# Editing a minibinder against a DUF1579 domain-containing protein

The target is a bacterial DUF1579 domain-containing protein. Its binding site is a surface of strands, rich in aromatic and aliphatic side chains, with adjoining loops.

Target sequence: MTTIRDLDRLTGTWTVTGGATGTVTYTWLDGGHFLVQHIDLHQNGQHVTGIEIIGHHRPFGAEQADPDVTSRFYGRDGETLDYVYDIDGDTLTIWGGHRGSPARYRADFDAEGTTLSGEWVWPGGSYRATQTRVR

Starting binder sequence: MSESIRKLYEKEAKELEEVLKIFKISEDEIDKAVEELRSIAENAEDEEEFKEEFKEMAQELFGKALLLKA

Structure prediction before any mutation:
């Protein structure tokens, strides 16, 4: 069962190359319940910026947080999209919308945890990208 | 349409519909997209041609609304 703590290995700043280029940065929100991803990428001729908030969400009134690690992206153009995260060993999987979605990212950390190489796939298309840790 | 292409079409059409709903695409536009994919499947000579035509369709359909966050 993936917890938000298993995503601590993402913290820091990464340069992205391949089918998307630019920078992503992950930081902990005070309190340790959420990871905040800052996105500054170019892909398919578009400049994509925004933030994504990732964690176990607990609606007001709920006694326990959702056991799944989920997120919402907030883009500069007002777009939002939800994701589900999973880590199994050194493999990170992200589904667009819901677990098991045909729109899915899968990537592997290298042994040192300094590169994350993988691919987004969706019906009819895909792109590969590699994230290389700056720090 | 060959049996292999028909199975591939059925799988891809179901998955395409699911992803378009995630992106909040209207039912009318989803129906148009699935119908276009059916036409591609009916006219393809083999699986490779089907996949290539679908790739071109998907590029036009998803090129504006990219699924980007790594």
């Amino acid at each position: 069962m993936t917890t938000i703590r298993d995503l601590d290995r993402l913290t820091g700043t990464w340069t992205v190359t391949g089918g998307a280029t630019g920078t992503v940065t992950y930081t902990w929100l005070d309190g340790g319940h959420f990871l905040v991803q800052h996105i500054d990428l170019h892909q398919n001729g578009q400049h994509v910026t925004g933030i994504e908030i990732i964690g176990h969400h607990r609606p007001f009134g709920a006694e326990q947080a959702d056991p799944d690690v989920t997120s919402r992206f907030y883009g500069r153009d007002g777009e939002t999209l939800d994701y589900v995260y999973d880590i199994d060993g050194d493999t990170l999987t992200i589904w667009g919308g819901h677990r098991g979605s045909p729109a899915r990212y899968r990537a592997d950390f290298d042994a040192e945890g300094t590169t994350l190489s993988g691919e987004w796939v969706w019906p009819g298309g895909s792109y590969r990208a590699t994230q290389t840790r700056v720090r | 349409m060959s049996e292999s292409i028909r199975k591939l079409y059925e799988k891809e059409a179901k998955e395409l519909e699911e992803v378009l709903k995630i992106f909040k695409i209207s039912e009318d536009e989803i129906d148009k997209a699935v119908e276009e994919l059916r036409s591609i499947a009916e006219n393809a000579e083999d699986e490779e041609e089907f996949k290539e035509e679908f790739k071109e369709m998907a590029q036009e359909l998803f090129g504006k609304a990219l699924l980007l966050k790594a």

The 70-residue binder meets the site through helix 1, helix 3 and a C-terminal tail. All structures and outcomes here are computed predictions, not measurements. Each variant is built on and compared with the reference, the best design so far. Edited positions belong to the binder, and target residues are labelled as such.

## F54->Y/K69->H

Q: F54 in helix 3 rests on target P123 and G124. K69 in the tail lies against target Y83, with a backbone hydrogen bond to target W120. What is F54->Y/K69->H likely to do to binding?

A: Likely diminish it. Y54 keeps the same partners, while H69 touches target I39, Y83, I94 and W120 and hydrogen bonds to target E52 and Y85. These added contacts do not explain the loss, and either edit could be responsible.

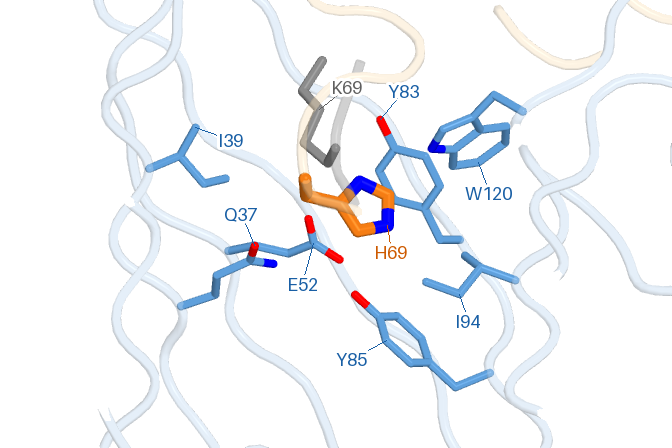
K69->H near target I39, E52, Y83, Y85 and W120, with the old side chain gray, the new one orange and target residues blue. Dashes in these pictures mark polar contacts in a single prediction; the text follows the consensus of the predictions, so the two can differ.

## E12->Q/F54->Q

Q: E12 in helix 1 only grazes target P123, while F54 covers target P123 and G124. Is E12->Q/F54->Q predicted to improve on the reference?

A: No, it is a step backward. Q12 stays peripheral and Q54 keeps only target G124. Binder L16 also leaves target P123, though a few contacts form elsewhere. A flexible amide probably covers the proline less well than a flat ring.

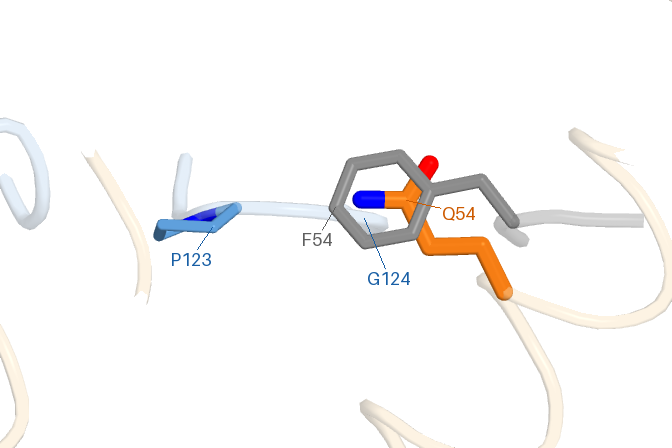
F54->Q beside target P123 and G124.

## L67->M/A70->S

Q: In the tail, L67 leans on target W122, and A70 brushes target Y105, W120 and Q131. Would L67->M/A70->S be expected to outcompete the reference?

A: No, plausibly it would lose. M67 moves to target V48, with a backbone hydrogen bond to target Y83. S70 touches target Y105 and hydrogen bonds to target Y26, Q37 and Q131. The new bonds may not repay the cost of shedding water and rearranging the tail.

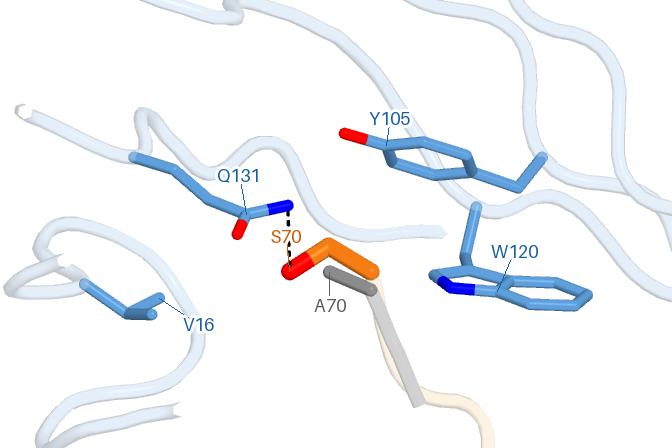
A70->S near target Y105, W120 and Q131.

## A58->N/K69->F

Q: A58 in helix 3 touches target G124, and K69 lies along target Y83. Is A58->N/K69->F predicted to bind less well than the reference?

A: No, about as well. N58 adds hydrogen bonds to target W122 and the backbone of target P123. F69 reaches the hydrophobic target residues I39, V48 and F73 but gives up the lysine's contacts. Gains and losses may cancel.

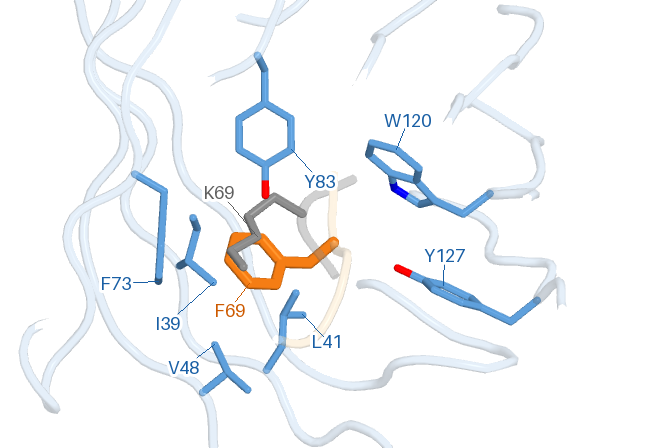
K69->F among target I39, V48, F73, Y83 and W120.

## E12->M/F54->Y

Q: E12 sits at the fringe of target P123, and F54 lies against target P123 and G124. Hypothetically, would E12->M/F54->Y make binding worse or better?

A: Much worse, by prediction, and the binder has no reliable placement. Both variants with Y54 lose, which suggests that an added hydroxyl is unwelcome there, although M12 may contribute.

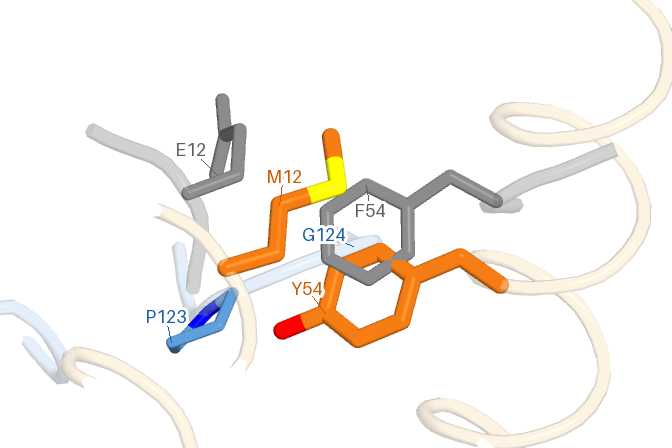
F54->Y/E12->M with target P123 and G124.

## L66->A/K69->I

Q: L66 in the tail scarcely reaches target Q43. K69 contacts target Y83 and, through its backbone, target W120. What is L66->A/K69->I likely to do to binding?

A: Likely enhance it, so this variant becomes the reference. A66 grazes target F73, and I69 settles against target I39. A compact hydrophobic side chain plausibly suits this nonpolar patch better than a charged one, though trimming L66 may also help.

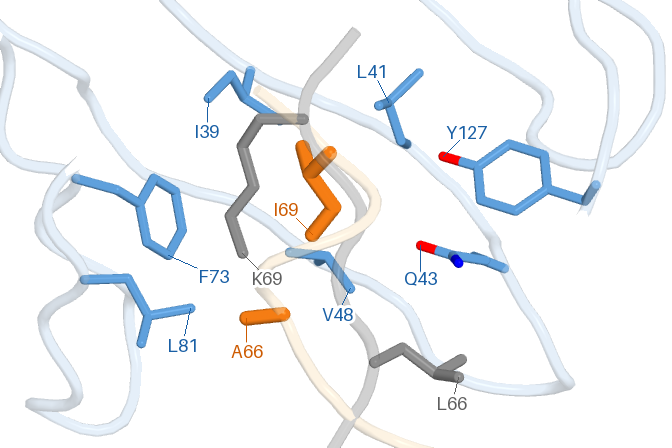
K69->I/L66->A near target I39, L41, Q43, V48 and F73.

## E18->M/V19->H

Q: In helix 1, E18 hydrogen bonds to target H98 and touches target P102, while V19 nestles against target P102, A103 and P123. Is E18->M/V19->H predicted to be an improvement?

A: No, it is a large step backward, with no dependable binding position. Methionine cannot replace the carboxylate's hydrogen bond, and histidine is probably too bulky and polar for the valine's niche.

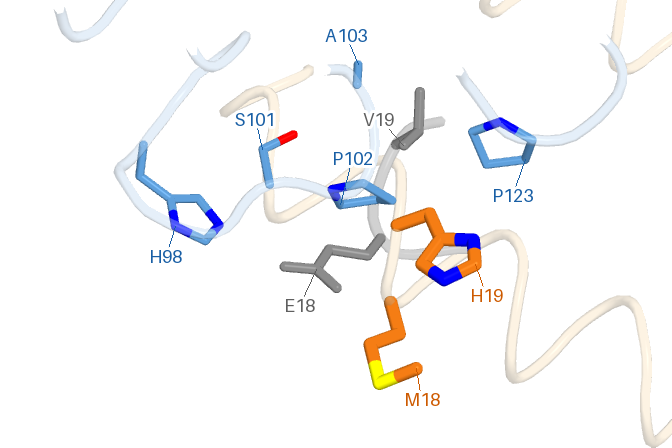
V19->H/E18->M with target H98, P102, A103 and P123.

## F54->L/F62->M

Q: In helix 3, F54 covers target P123 and G124, and F62 rests on target W122. Would F54->L/F62->M be expected to outcompete the reference?

A: No, plausibly it would lose by a wide margin. M62 still meets target W122, but L54 keeps only target G124. Binder L16 loses target P123, and binder G63 its backbone bond to target N44. Hydrophobicity alone seems insufficient, so ring shape may matter.

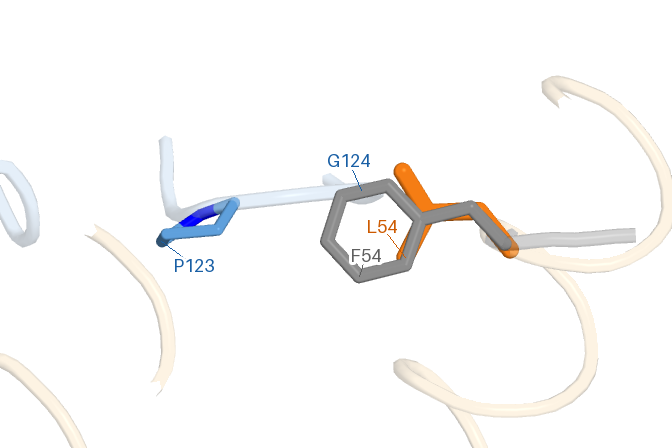
F54->L beside target P123 and G124.

## F54->T/F62->I

Q: The same phenylalanines lie along target W122, P123 and G124. Is F54->T/F62->I predicted to bind less well than the reference?

A: Yes, far less well, and the model cannot place the binder with confidence. Both replacements are smaller and beta-branched, so they may leave gaps at the interface and weaken helix 3.

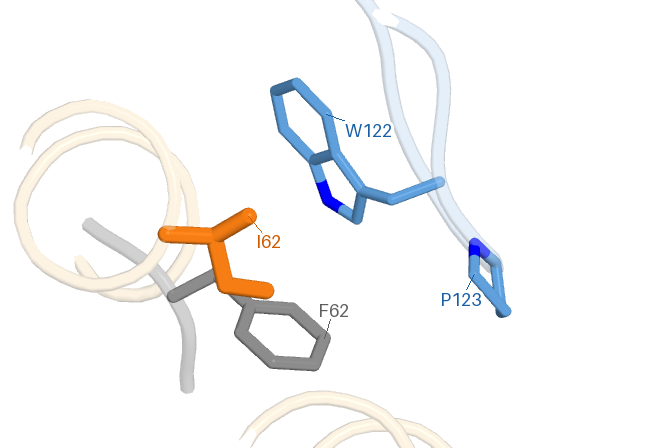
F62->I with target W122 and P123.

## E15->D/A58->S

Q: E15 in helix 1 touches target P102, and A58 in helix 3 touches target G124. Hypothetically, would E15->D/A58->S make binding worse or better?

A: Better, by prediction, and this variant becomes the reference, retaining A66 and I69. D15 stays on target P102. S58 keeps target G124 and adds hydrogen bonds to target W122 and the backbone of target P123, while binder L67 gains target F73.

The small hydroxyl plausibly satisfies polar groups without crowding them. However, N58 makes the same bonds in a variant with no net gain, so the bonds alone may not explain the result, and D15 may share the credit.

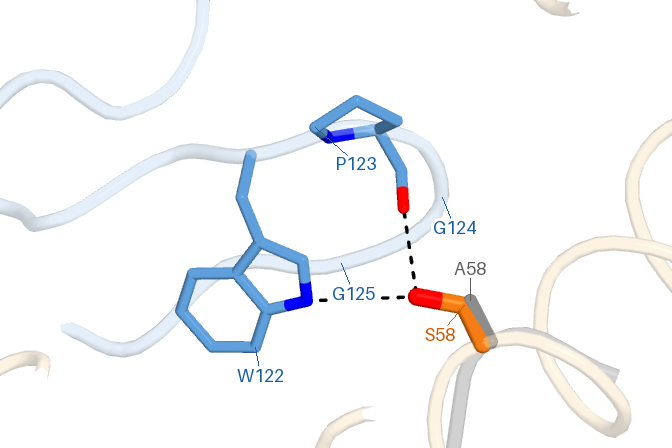
A58->S beside target W122, P123 and G124.

## L67->F/A70->Q

Q: L67 now sits against target F73 and L81, with a backbone bond to target Y83, and A70 touches target Y105. What is L67->F/A70->Q likely to do to binding?

A: Likely nothing, so the reference stays. F67 spreads over target L81, Y83, A103, W120 and W122, and Q70 hydrogen bonds to target E52, Y85 and Y127. Binder A66 loses its contact with target V48. The tail seems to exchange one fit for another of similar worth.

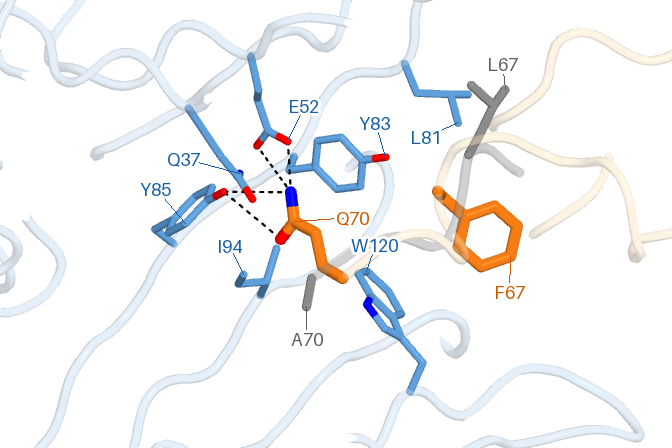
A70->Q/L67->F near target E52, L81, Y83, Y85 and W120.

## I22->R/L67->V

Q: I22 in helix 1 lies over target G96, G97 and H98, and L67 contacts target F73 and L81. Is I22->R/L67->V predicted to improve on the reference?

A: No, it is a large step backward. R22 loses target G96, V67 shifts to target Q43 and V48, and binder I69 leaves target I39 and F73. Binder K24 also comes near the like-charged target R72. Disrupted hydrophobic packing and repulsion are both plausible causes.

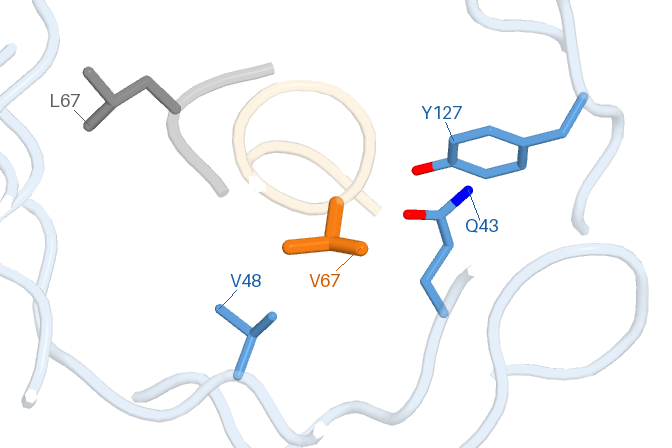
L67->V near target Q43, V48 and Y127, with the old binder overlaid on the new pose.

## E18->Y/F62->V

Q: E18 hydrogen bonds to target H98, and F62 leans on target W122. Would E18->Y/F62->V be expected to outcompete the reference?

A: No, plausibly it would lose. Y18 lies against target H98, S101 and P102 without the hydrogen bond. V62 still touches target W122, but binder A66, L67 and I69 each lose a contact. The missing bond may matter, as may the smaller side chain just before the tail.

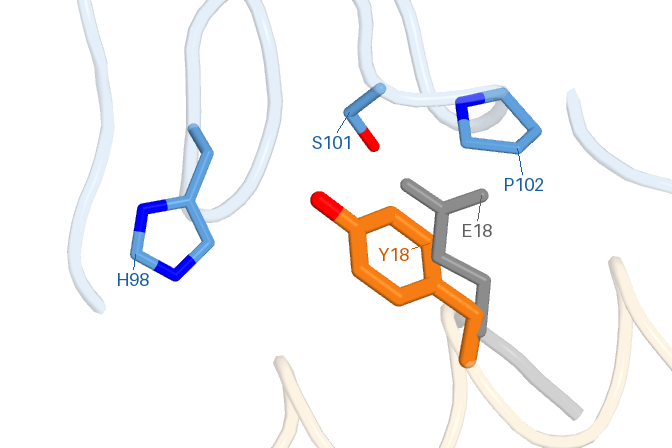
E18->Y beside target H98, S101 and P102.

## E18->D/A66->Y

Q: E18 contacts target H98 and P102, and A66 touches target V48. Is E18->D/A66->Y predicted to bind less well than the reference?

A: No, about as well. D18 preserves the hydrogen bond to target H98, suggesting that a shorter acid suffices. Y66 adds target Q46, perhaps offset by contacts lost at binder I69 and A70.

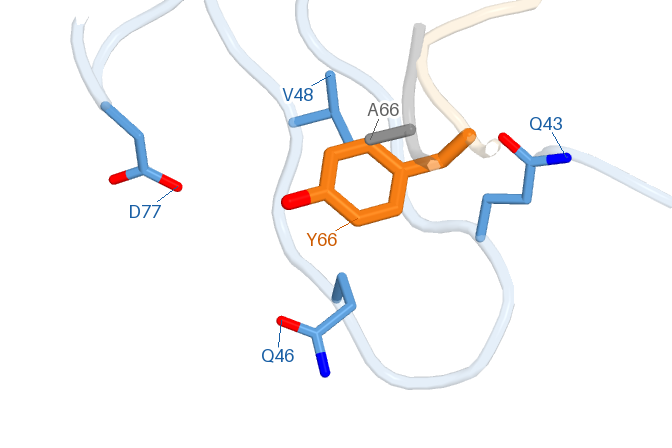
A66->Y near target Q43, Q46 and V48.

## V19->M/F23->Q

Q: In helix 1, V19 fits against target P102, A103 and P123, and F23 meets target L81. Hypothetically, would V19->M/F23->Q make binding worse or better?

A: Much worse, by prediction. M19 loses target P102, Q23 finds no stable partner, and binder L16 and I22 also shed contacts. A longer side chain at 19 and a polar one at 23 probably unseat the helix's hydrophobic face.

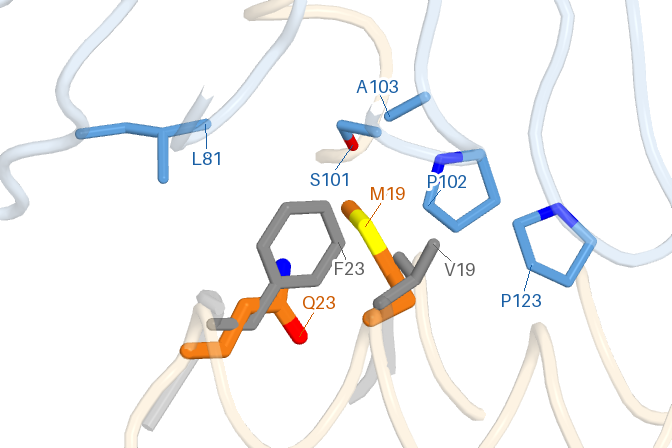
V19->M/F23->Q near target L81, P102, A103 and P123.

## E18->D/K64->N

Q: E18 bonds to target H98, while K64 in the tail only skims target N44. What is E18->D/K64->N likely to do to binding?

A: Likely nothing. D18 again holds the hydrogen bond, and N64 just brushes target Q46. Binder L67 loses target F73 and L81 at no evident cost, which suggests some play in the tail.

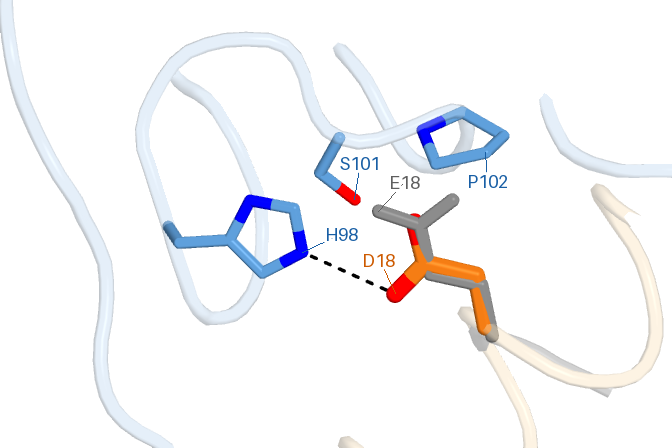
E18->D beside target H98, S101 and P102.

## K55->R/A66->I

Q: K55 in helix 3 hardly reaches target G124, and A66 touches target V48. Is K55->R/A66->I predicted to be an improvement?

A: No, it is roughly equal. R55 stays marginal. I66 adds target F73, while binder I69 loses target L41. Position 66 appears to accept bulk without profiting from it.

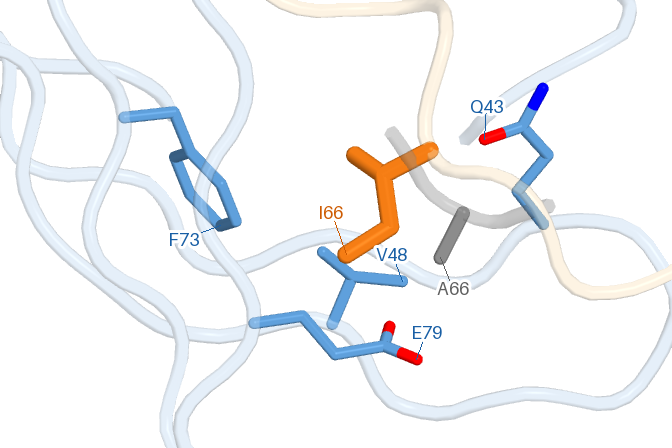
A66->I near target Q43, V48 and F73.

## F54->D/A70->S

Q: F54 rests on target P123 and G124, and A70 on target Y105. Would F54->D/A70->S be expected to outcompete the reference?

A: No, plausibly it would lose heavily. D54 only grazes target G124, and S70 exchanges target Y105 for a backbone bond to target Y26. Binder E12 reaches target P123 and G124, but this probably cannot compensate for replacing a hydrophobic ring with a small charged group.

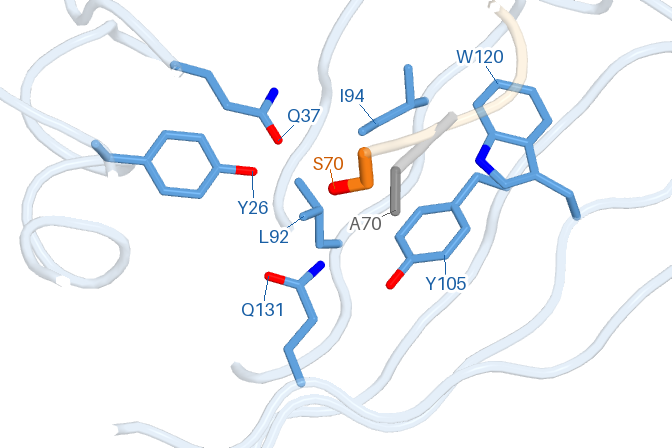
A70->S near target Y26, Q37, Y105 and W120.

## F62->Y/L68->E

Q: F62 contacts target W122. L68 in the tail lies against target W120 and W122, with a backbone bond to target Y127. Is F62->Y/L68->E predicted to bind less well than the reference?

A: Yes, less well. Y62 keeps target W122, but E68 leaves the tryptophans for target V48 and F73, close to the negative target E79, and the tail rearranges. Lost packing and charge repulsion are likely causes, though Y62 is not cleared.

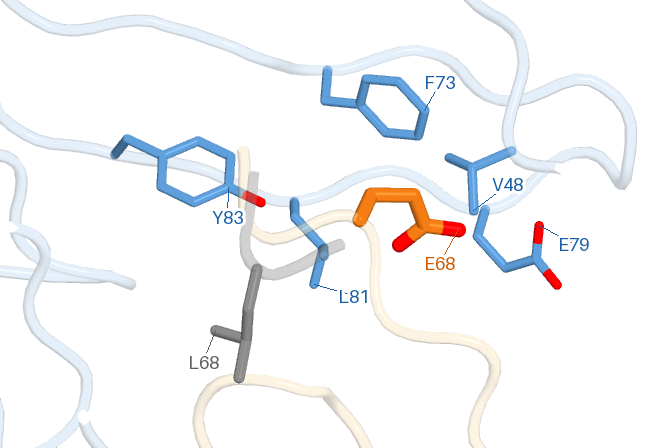
L68->E near target V48, F73, E79 and Y83, with the old binder overlaid on the new pose.

## The resulting design

The best design overall carries E15->D/A58->S/L66->A/K69->I. It is predicted to bind better than the starting binder, with a confidently modelled interface.

Final binder sequence: MSESIRKLYEKEAKDLEEVLKIFKISEDEIDKAVEELRSIAENAEDEEEFKEEFKEMSQELFGKAALLIA

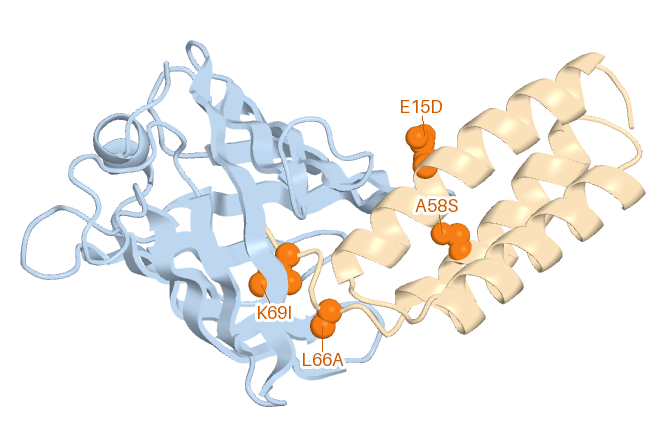
The final complex, with the target pale blue, the binder pale orange and the side chains that differ from the start as orange spheres.

## What this target wants

Because the edits come in pairs, preferences at single positions are inferences.

In helix 1, the predictions favor a hydrophobic face: L16 on target P123, compact V19 among target P102, A103 and P123, I22 over target G96 to H98, and F23 on target L81. Position 18 suits either acid, hydrogen bonded to target H98, with D15 nearby on target P102.

In helix 3, they favor phenylalanine at 54 and 62, against target W122 to G124. Every variant replacing either fares worse, even with tyrosine. Between them, a small serine at 58 supplies hydrogen bonds.

In the tail, they favor hydrophobic side chains: leucine or phenylalanine at 67 near target L81, leucine at 68 on target W120 and W122, and isoleucine at 69 against target I39, L41 and F73. Backbone hydrogen bonds to target Y83, Y127 and W120 accompany this packing. Positions 55, 64 and 66 look tolerant.

The predictions disfavor bulk at 19, polar or charged replacements at 22, 23, 54 and 68, and extra tail contacts gained at the expense of an existing hydrophobic fit.